The target is a monooxygenase from Alphaproteobacteria. Its binding site is a mostly helical surface rich in glutamate and alanine, bordered by loops and a strand.

Target sequence: MGRVLAVVTYGLPEGTSREAAVQMFRDSIPRYMATEGLLRKNVLYREGLGGGAYLWESQEAAEAAYNPEWVAYMTEKYNQPPTVEFYEMPITMDREYDTVYDEGAVADAAE

The binder is an antibody Fv with a heavy chain (HC) and a light chain (LC), each numbered sequentially.

Starting design: VH: QVQLQQSGPDVVRPGVSVKISCKGSGYTFTDNFMHWVKQSHAKSLEWIGVIQPQNGNTKYNQKFKGKAAITVDKSSSTAYLELARLTSEDSAIYYCASLIFSTRTYYWGQGTSVTVSS VL: DIVLTQSPATLSVTPGDSVSLSCRASQTLMSSVHWYQQKSHESPRLLIKYAKTLVSGIPSRFSGSGSGTDFTLSINSVETEDFGMYFCQQSREFPLTFGAGTKLELK

All structures and binding effects described here are computed predictions, not measurements. Each mutant is built on the best design so far and compared with it.

## Mutant 1

Q: Is it true, as my colleague thinks, that HC N57I with LC E93S and LC F94Q weakens predicted binding?

A: No, predicted binding is comparable. HC Ile57 rests against target Glu76, which the asparagine only grazed, while LC Ser93 stays as marginal to target Pro68 as the glutamate was. LC Gln94 keeps the phenylalanine's contact with Pro68 but hydrogen-bonds to target Glu69 instead of packing against it. HC Val50 also meets Glu69, and HC His35 loses its hydrogen bond there. Gains and losses may cancel, and the starting design stays.

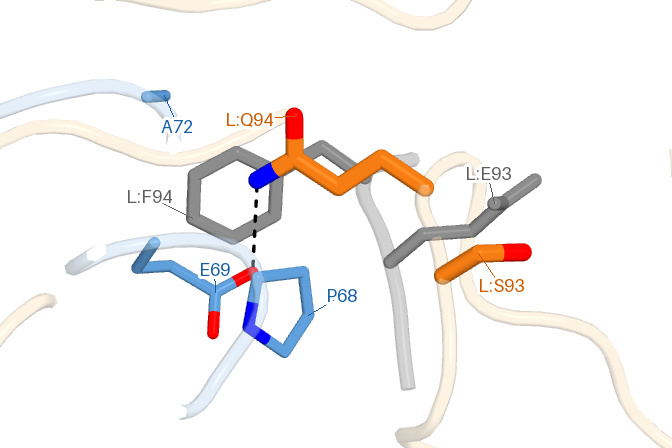
LC F94Q and E93S near target Pro68, Glu69 and Ala72, with old side chains gray, new ones orange and target residues blue. Dashes in these pictures mark polar contacts in a single prediction; some don't hold up in repeat predictions, and the text doesn't count them.

## Mutant 2

Q: Good or bad for predicted binding: LC L96Y?

A: Neither. In CDR-L3, the larger tyrosine packs against target Pro68, which leucine hardly reaches. However, HC Phe101 loses contact with target Ala65, and HC Arg104 loses its salt bridge to target Glu57. These losses may offset the gain, and the mutation is not kept.

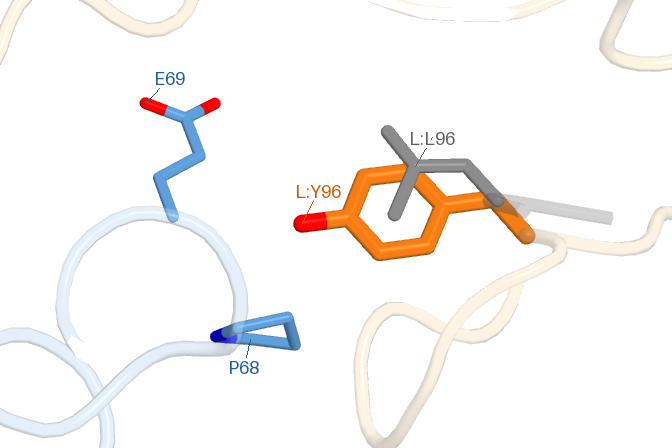
LC L96Y beside target Pro68 and Glu69.

## Mutant 3

Q: With HC F33D, HC R104L and LC T53Y, is the binder predicted to become less sticky toward the target?

A: Yes, far less sticky in the model, with no reliable placement on the target. Beforehand, HC Phe33 lies against target Glu69, HC Arg104 pairs with Glu57 and covers Glu60, Ala61 and Ala64, and LC Thr53 hydrogen-bonds to Glu60. Adding a negative charge and removing a positive one plausibly suits this acidic surface poorly, but the three effects cannot be separated here. All are discarded.

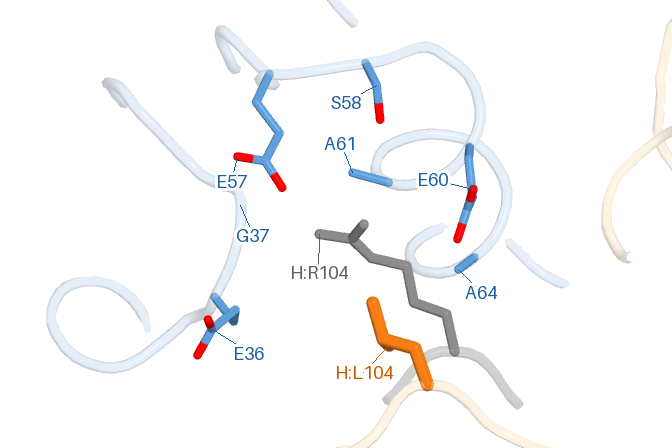
HC R104L, laid onto the earlier pose, near target residues including Glu57, Glu60, Ala61 and Ala64.

## Mutant 4

Q: Quick question: does HC F33L improve predicted binding?

A: No, predicted binding is far worse, and the mutation is dropped. Phe33 in CDR-H1 packs against target Glu69, whereas the leucine mutant has no trustworthy pose. Since leucine is also hydrophobic, the position probably needs the ring's size or flat shape as well.

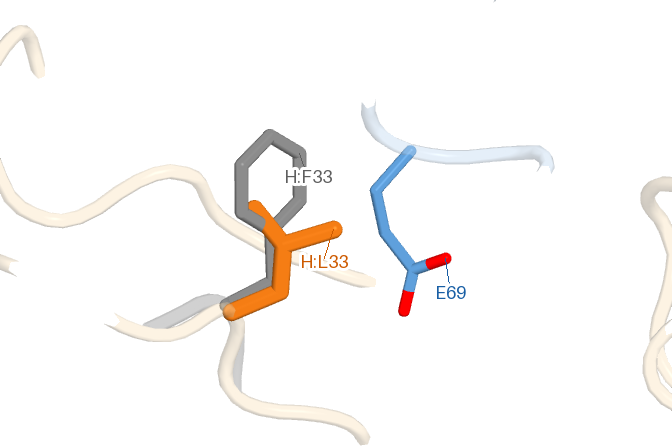
HC F33L, laid onto the earlier pose, beside target Glu69.

## Mutant 5

Q: Is predicted binding diminished in the LC M30R mutant?

A: No, it is predicted to be about the same. Met30 in CDR-L1 touches target Phe86. Arginine keeps that contact and also lies against target Glu63, though without forming a salt bridge, while HC Phe101 loses target Ala65. The arginine's long hydrocarbon stem may simply stand in for methionine, which stays for now.

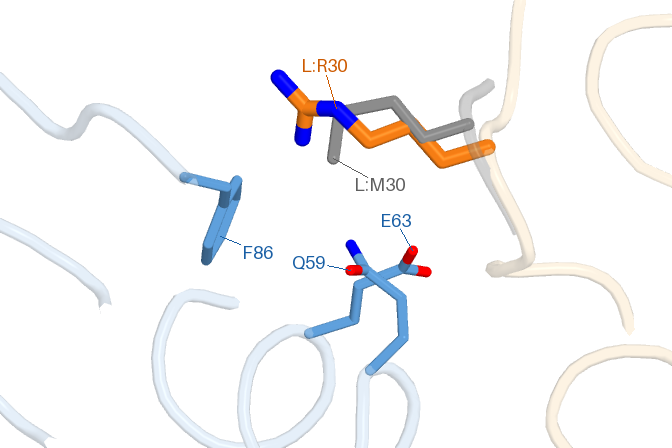
LC M30R near target Gln59, Glu63 and Phe86.

## Mutant 6

Q: My colleague expects LC L29H to bind more poorly in the model. Is that so?

A: Yes, predicted binding is worse, and no dependable pose emerges. Leu29 only brushes target Glu63, so direct contacts do not explain the loss. A polar ring here may disturb CDR-L1, whose Ser31 and Ser32 hydrogen-bond to Glu63. Leucine is retained.

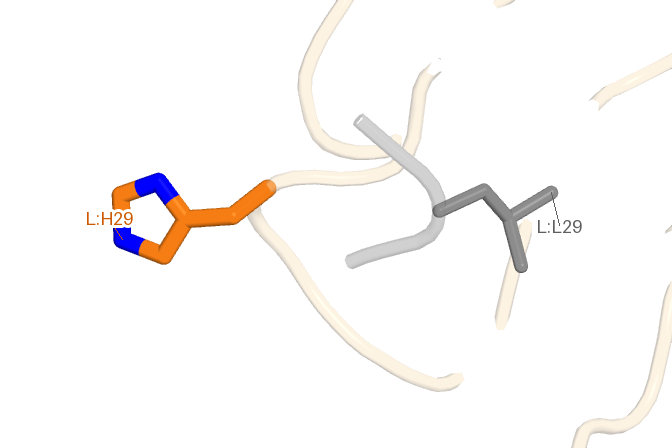
LC L29H, laid onto the earlier pose, with no target residue close enough to draw.

## Mutant 7

Q: Is LC E93I good or bad for predicted binding?

A: Neither good nor bad. Both side chains merely skim target Pro68, and the changes occur elsewhere. Neighbouring LC Arg92 gains a salt bridge to target Glu63 and a hydrogen bond to the backbone of target Tyr66. Meanwhile, HC Arg104 stops packing on target Glu60, LC Lys49 loses its salt bridge to Glu60, and LC Tyr50 leaves Glu63. The exchange seems even, and the mutation is set aside.

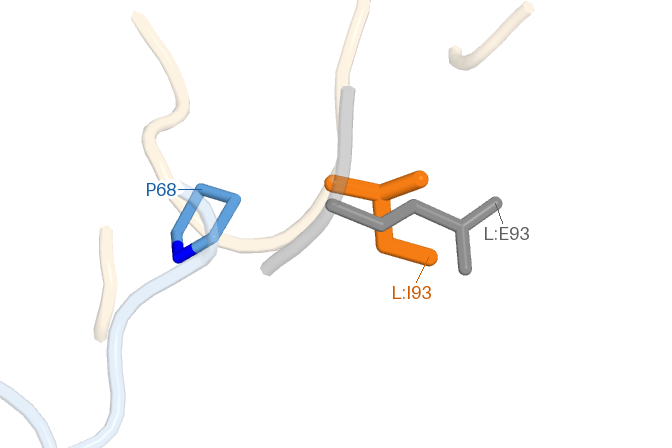
LC E93I beside target Pro68.

## Mutant 8

Q: Please tell me: does LC S31V make the binder less sticky in the model?

A: No, it is predicted to become far stickier. Ser31 hydrogen-bonds to target Glu63 through a backbone contact, which survives the mutation. Valine adds packing against target Gln59, so its branched, nonpolar side chain probably covers surface that serine leaves open. The gain comes despite the loss of the salt bridge between LC Lys49 and target Glu60. This mutant becomes the best design so far.

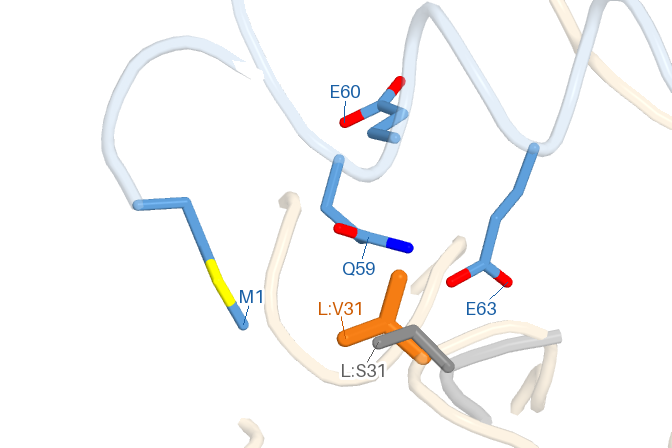
LC S31V near target Met1, Gln59, Glu60 and Glu63.

## Mutant 9

Q: Do HC Q52N, HC N55S and LC M30L together raise predicted binding?

A: No, predicted binding stays about the same. In CDR-H2, Asn52 grazes target Tyr73, as glutamine did, and now Glu76 too. Ser55 turns a faint contact with Glu76 into a hydrogen bond. LC Leu30 lies against target Glu63 and Phe86, just as methionine does in the best design so far. HC Arg104 loses a hydrogen bond to the backbone of target Glu36, perhaps offsetting the new one. This set is not adopted.

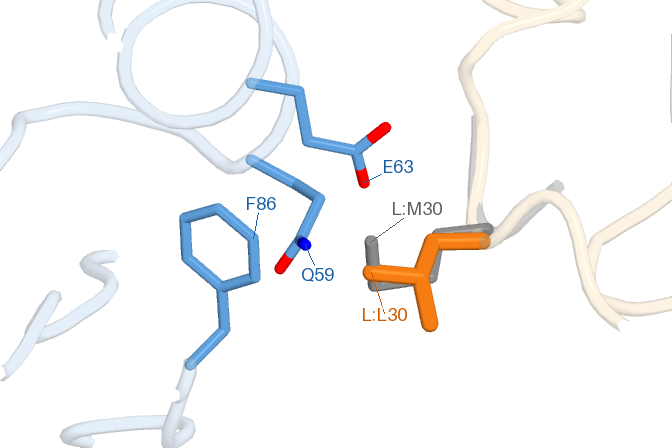
LC M30L near target Gln59, Glu63 and Phe86.

## Mutant 10

Q: Is predicted binding diminished by HC Q52N, LC M30L and LC V55I?

A: No, it is predicted to be enhanced. HC Asn52 still only grazes target Tyr73, LC Leu30 preserves the packing on target Glu63 and Phe86, and LC position 55 makes no lasting target contact as either valine or isoleucine. Elsewhere, LC Lys49 regains its salt bridge to target Glu60 and LC Arg92 forms one with Glu63, which suggests an indirect benefit. Relative to mutant 9, this one adds LC V55I and omits HC N55S, so no single mutation earns the credit. All three join LC S31V in the best design so far.

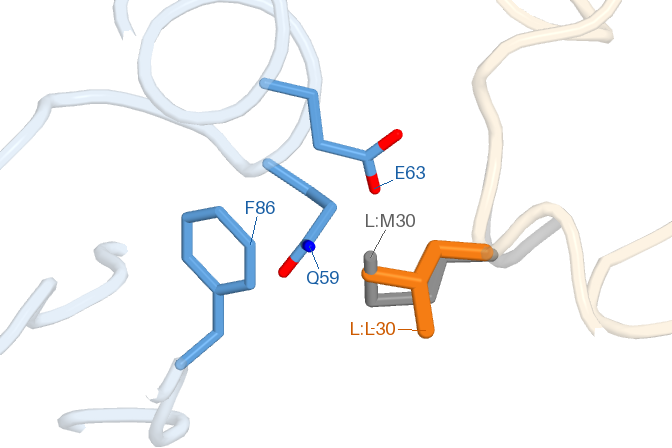
LC M30L, with target Gln59, Glu63 and Phe86 drawn.

## Mutant 11

Q: Is my colleague right that LC L96Y lowers predicted binding on this new background?

A: No, predicted binding is comparable. Tyrosine again turns leucine's glancing contact with target Pro68 into packing, but this time the salt bridge from LC Arg92 to target Glu63 disappears. On both backgrounds, extra bulk here comes with a loss elsewhere. Leucine stays.

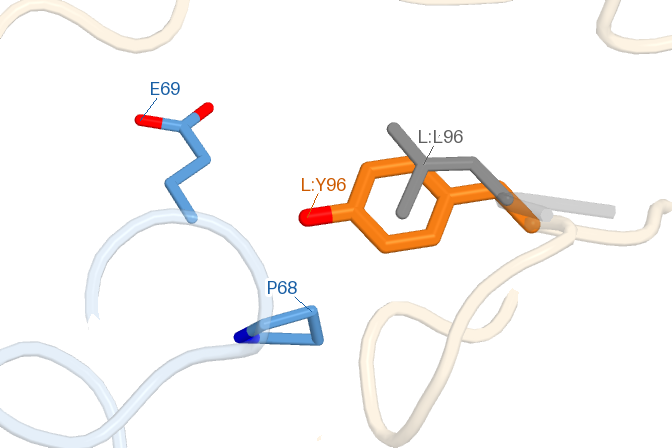
LC L96Y next to target Pro68 and Glu69.

## Mutant 12

Q: Good or bad for predicted binding: LC F94I?

A: Bad, according to the model. Phe94 in CDR-L3 spans target Pro68 and Glu69, while isoleucine reaches only Pro68. The salt bridge from LC Arg92 to target Glu63 also goes. Glutamine, tolerated within mutant 1, still engaged Glu69, so reaching both residues may be what matters. Phenylalanine is kept.

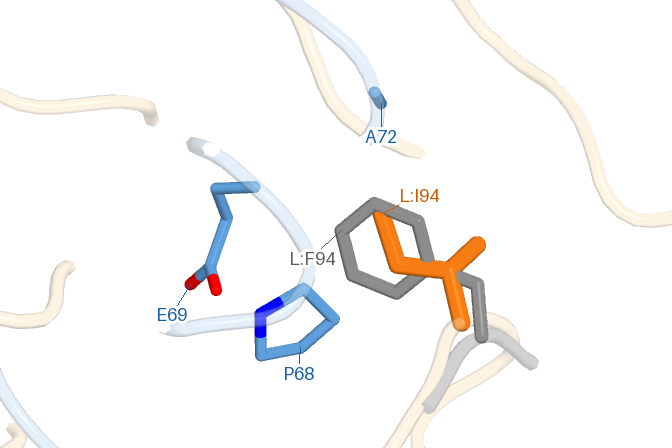
LC F94I near target Pro68, Glu69 and Ala72.

## Mutant 13

Q: With HC F33A, HC F101N and LC L30I, does the modelled binder become less sticky?

A: Yes, it is predicted to be far less sticky and cannot be placed with confidence. The mutations remove the ring of HC Phe33 from target Glu69 and that of HC Phe101 from target Thr35 and Ala65. They also reshape LC position 30 beside target Glu63 and Phe86. Given mutant 4, losing Phe33 could be enough, so little is learned about the other two. None is kept.

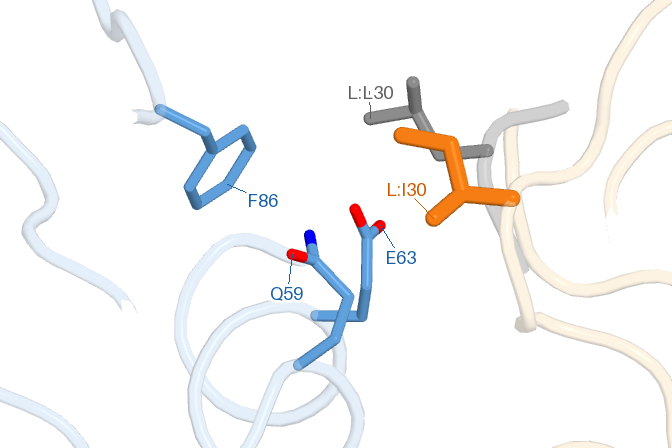
LC L30I near target Gln59, Glu63 and Phe86.

## Mutant 14

Q: Quick question: do LC L30I, S91I and F94L improve predicted binding?

A: No, predicted binding is far worse, with no convincing pose. In the best design so far, LC Leu30 covers target Glu63 and Phe86, LC Ser91 just reaches target Pro68, and LC Phe94 covers Pro68 and Glu69. Losing that ring may hurt, as in mutant 12, and the branched isoleucines may crowd their loops. Their shares are unknown, and all three mutations are dropped.

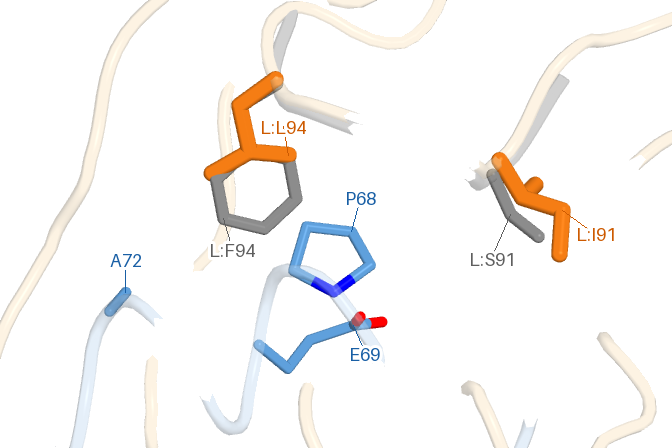
LC F94L and S91I, laid onto the earlier pose, near target Pro68, Glu69 and Ala72.

## Mutant 15

Q: Is predicted binding diminished in the LC L29I mutant?

A: No, it is essentially undiminished in the model. Isoleucine brushes target Glu63 as leucine does, and no other contacts change. Together with the histidine result, this suggests that position 29 supports CDR-L1 and prefers an aliphatic side chain. With nothing gained, leucine remains.

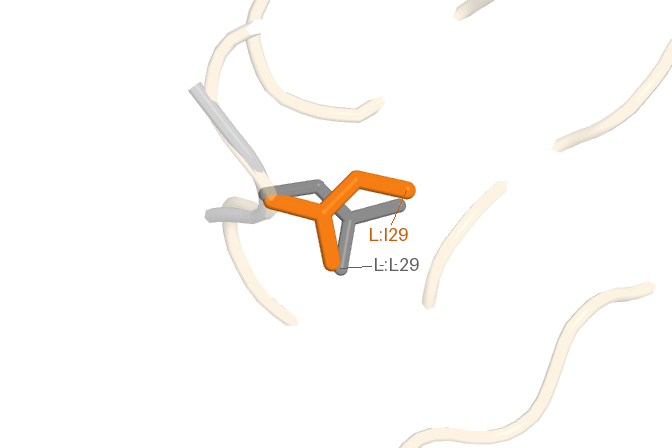
LC L29I, with no target residue close enough to draw.

## Mutant 16

Q: Would HC N57T, LC Y50W and LC F94N bind more poorly in the model, as my colleague thinks?

A: Yes, far more poorly by prediction, and the pose is unresolved. In the best design so far, HC Asn57 hydrogen-bonds to and rests on target Glu76, LC Tyr50 lies across target Glu60, Glu63 and Ala64, and LC Phe94 covers target Pro68 and Glu69. Tryptophan may be too large for the helix face, or asparagine too short to replace the ring, but neither is tested alone. The set is discarded.

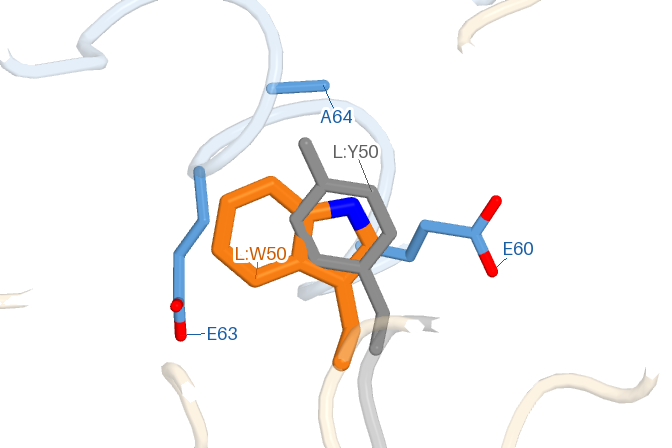
LC Y50W, laid onto the earlier pose, beside target Glu60, Glu63 and Ala64.

## Mutant 17

Q: Is HC F33D by itself good or bad for predicted binding?

A: Very bad, in the model. Aspartate still contacts target Glu69, but it replaces a broad ring with a small carboxylate beside another negative charge. Repulsion may contribute, although uncharged leucine also fares badly, which points to the missing ring as the shared cause. Phe33 stays.

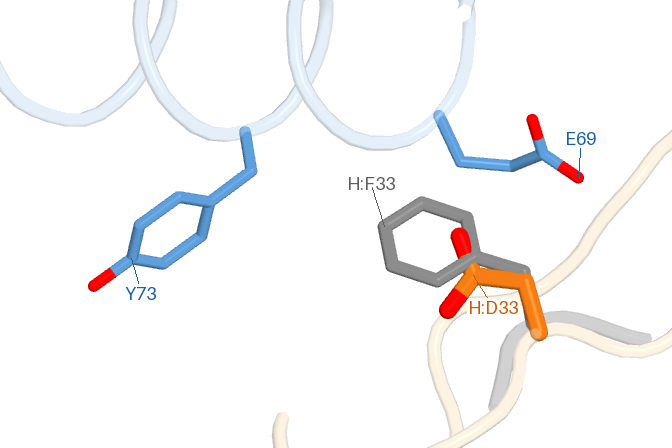
HC F33D near target Glu69 and Tyr73.

## The resulting design

The best design overall is mutant 10, carrying HC Q52N and LC M30L, S31V and V55I. It is predicted to bind far better than the starting design, and its modelled interface is moderately confident.

Final design: VH: QVQLQQSGPDVVRPGVSVKISCKGSGYTFTDNFMHWVKQSHAKSLEWIGVINPQNGNTKYNQKFKGKAAITVDKSSSTAYLELARLTSEDSAIYYCASLIFSTRTYYWGQGTSVTVSS VL: DIVLTQSPATLSVTPGDSVSLSCRASQTLLVSVHWYQQKSHESPRLLIKYAKTLISGIPSRFSGSGSGTDFTLSINSVETEDFGMYFCQQSREFPLTFGAGTKLELK

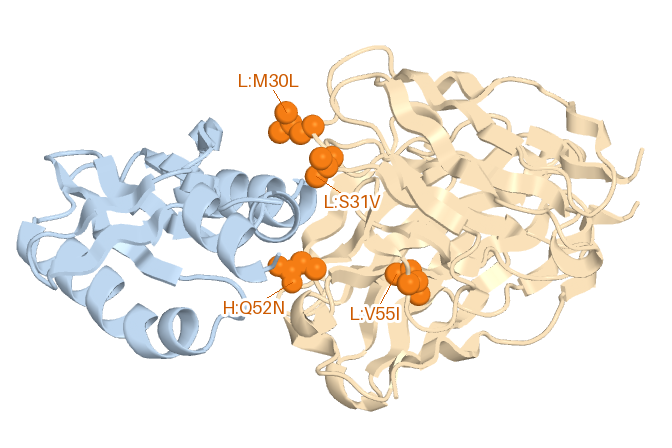
The whole final complex, with the target pale blue, the binder pale orange and side chains that differ from the start as orange spheres.

## What this target wants

The predictions favor nonpolar side chains laid along the target's helical surface, with polar partners for its glutamates. The clearest gain comes from a small branched hydrophobe, LC Val31, against target Gln59. Phenylalanine is favored at HC 33, against target Glu69, and at LC 94, across Pro68 and Glu69. LC 30, beside target Phe86, accepts methionine or arginine, and leucine in combination. LC Tyr50 and HC Phe101 supply further packing, though neither is mutated alone.

In the final model, HC His35 hydrogen-bonds to target Glu69, HC Asn57 to Glu76, LC Val31 and Ser32 to Glu63, and LC Thr53 to Glu60. HC Arg104 forms salt bridges with Glu57 and Glu60, LC Lys49 with Glu60, and LC Arg92 with Glu63. Individual bridges can disappear without a net predicted penalty, and an added contact does not guarantee a gain.

The predictions argue against replacing the ring at HC 33, especially with leucine or aspartate, against losing the reach to Glu69 from LC 94, and against histidine in place of an aliphatic residue at LC 29.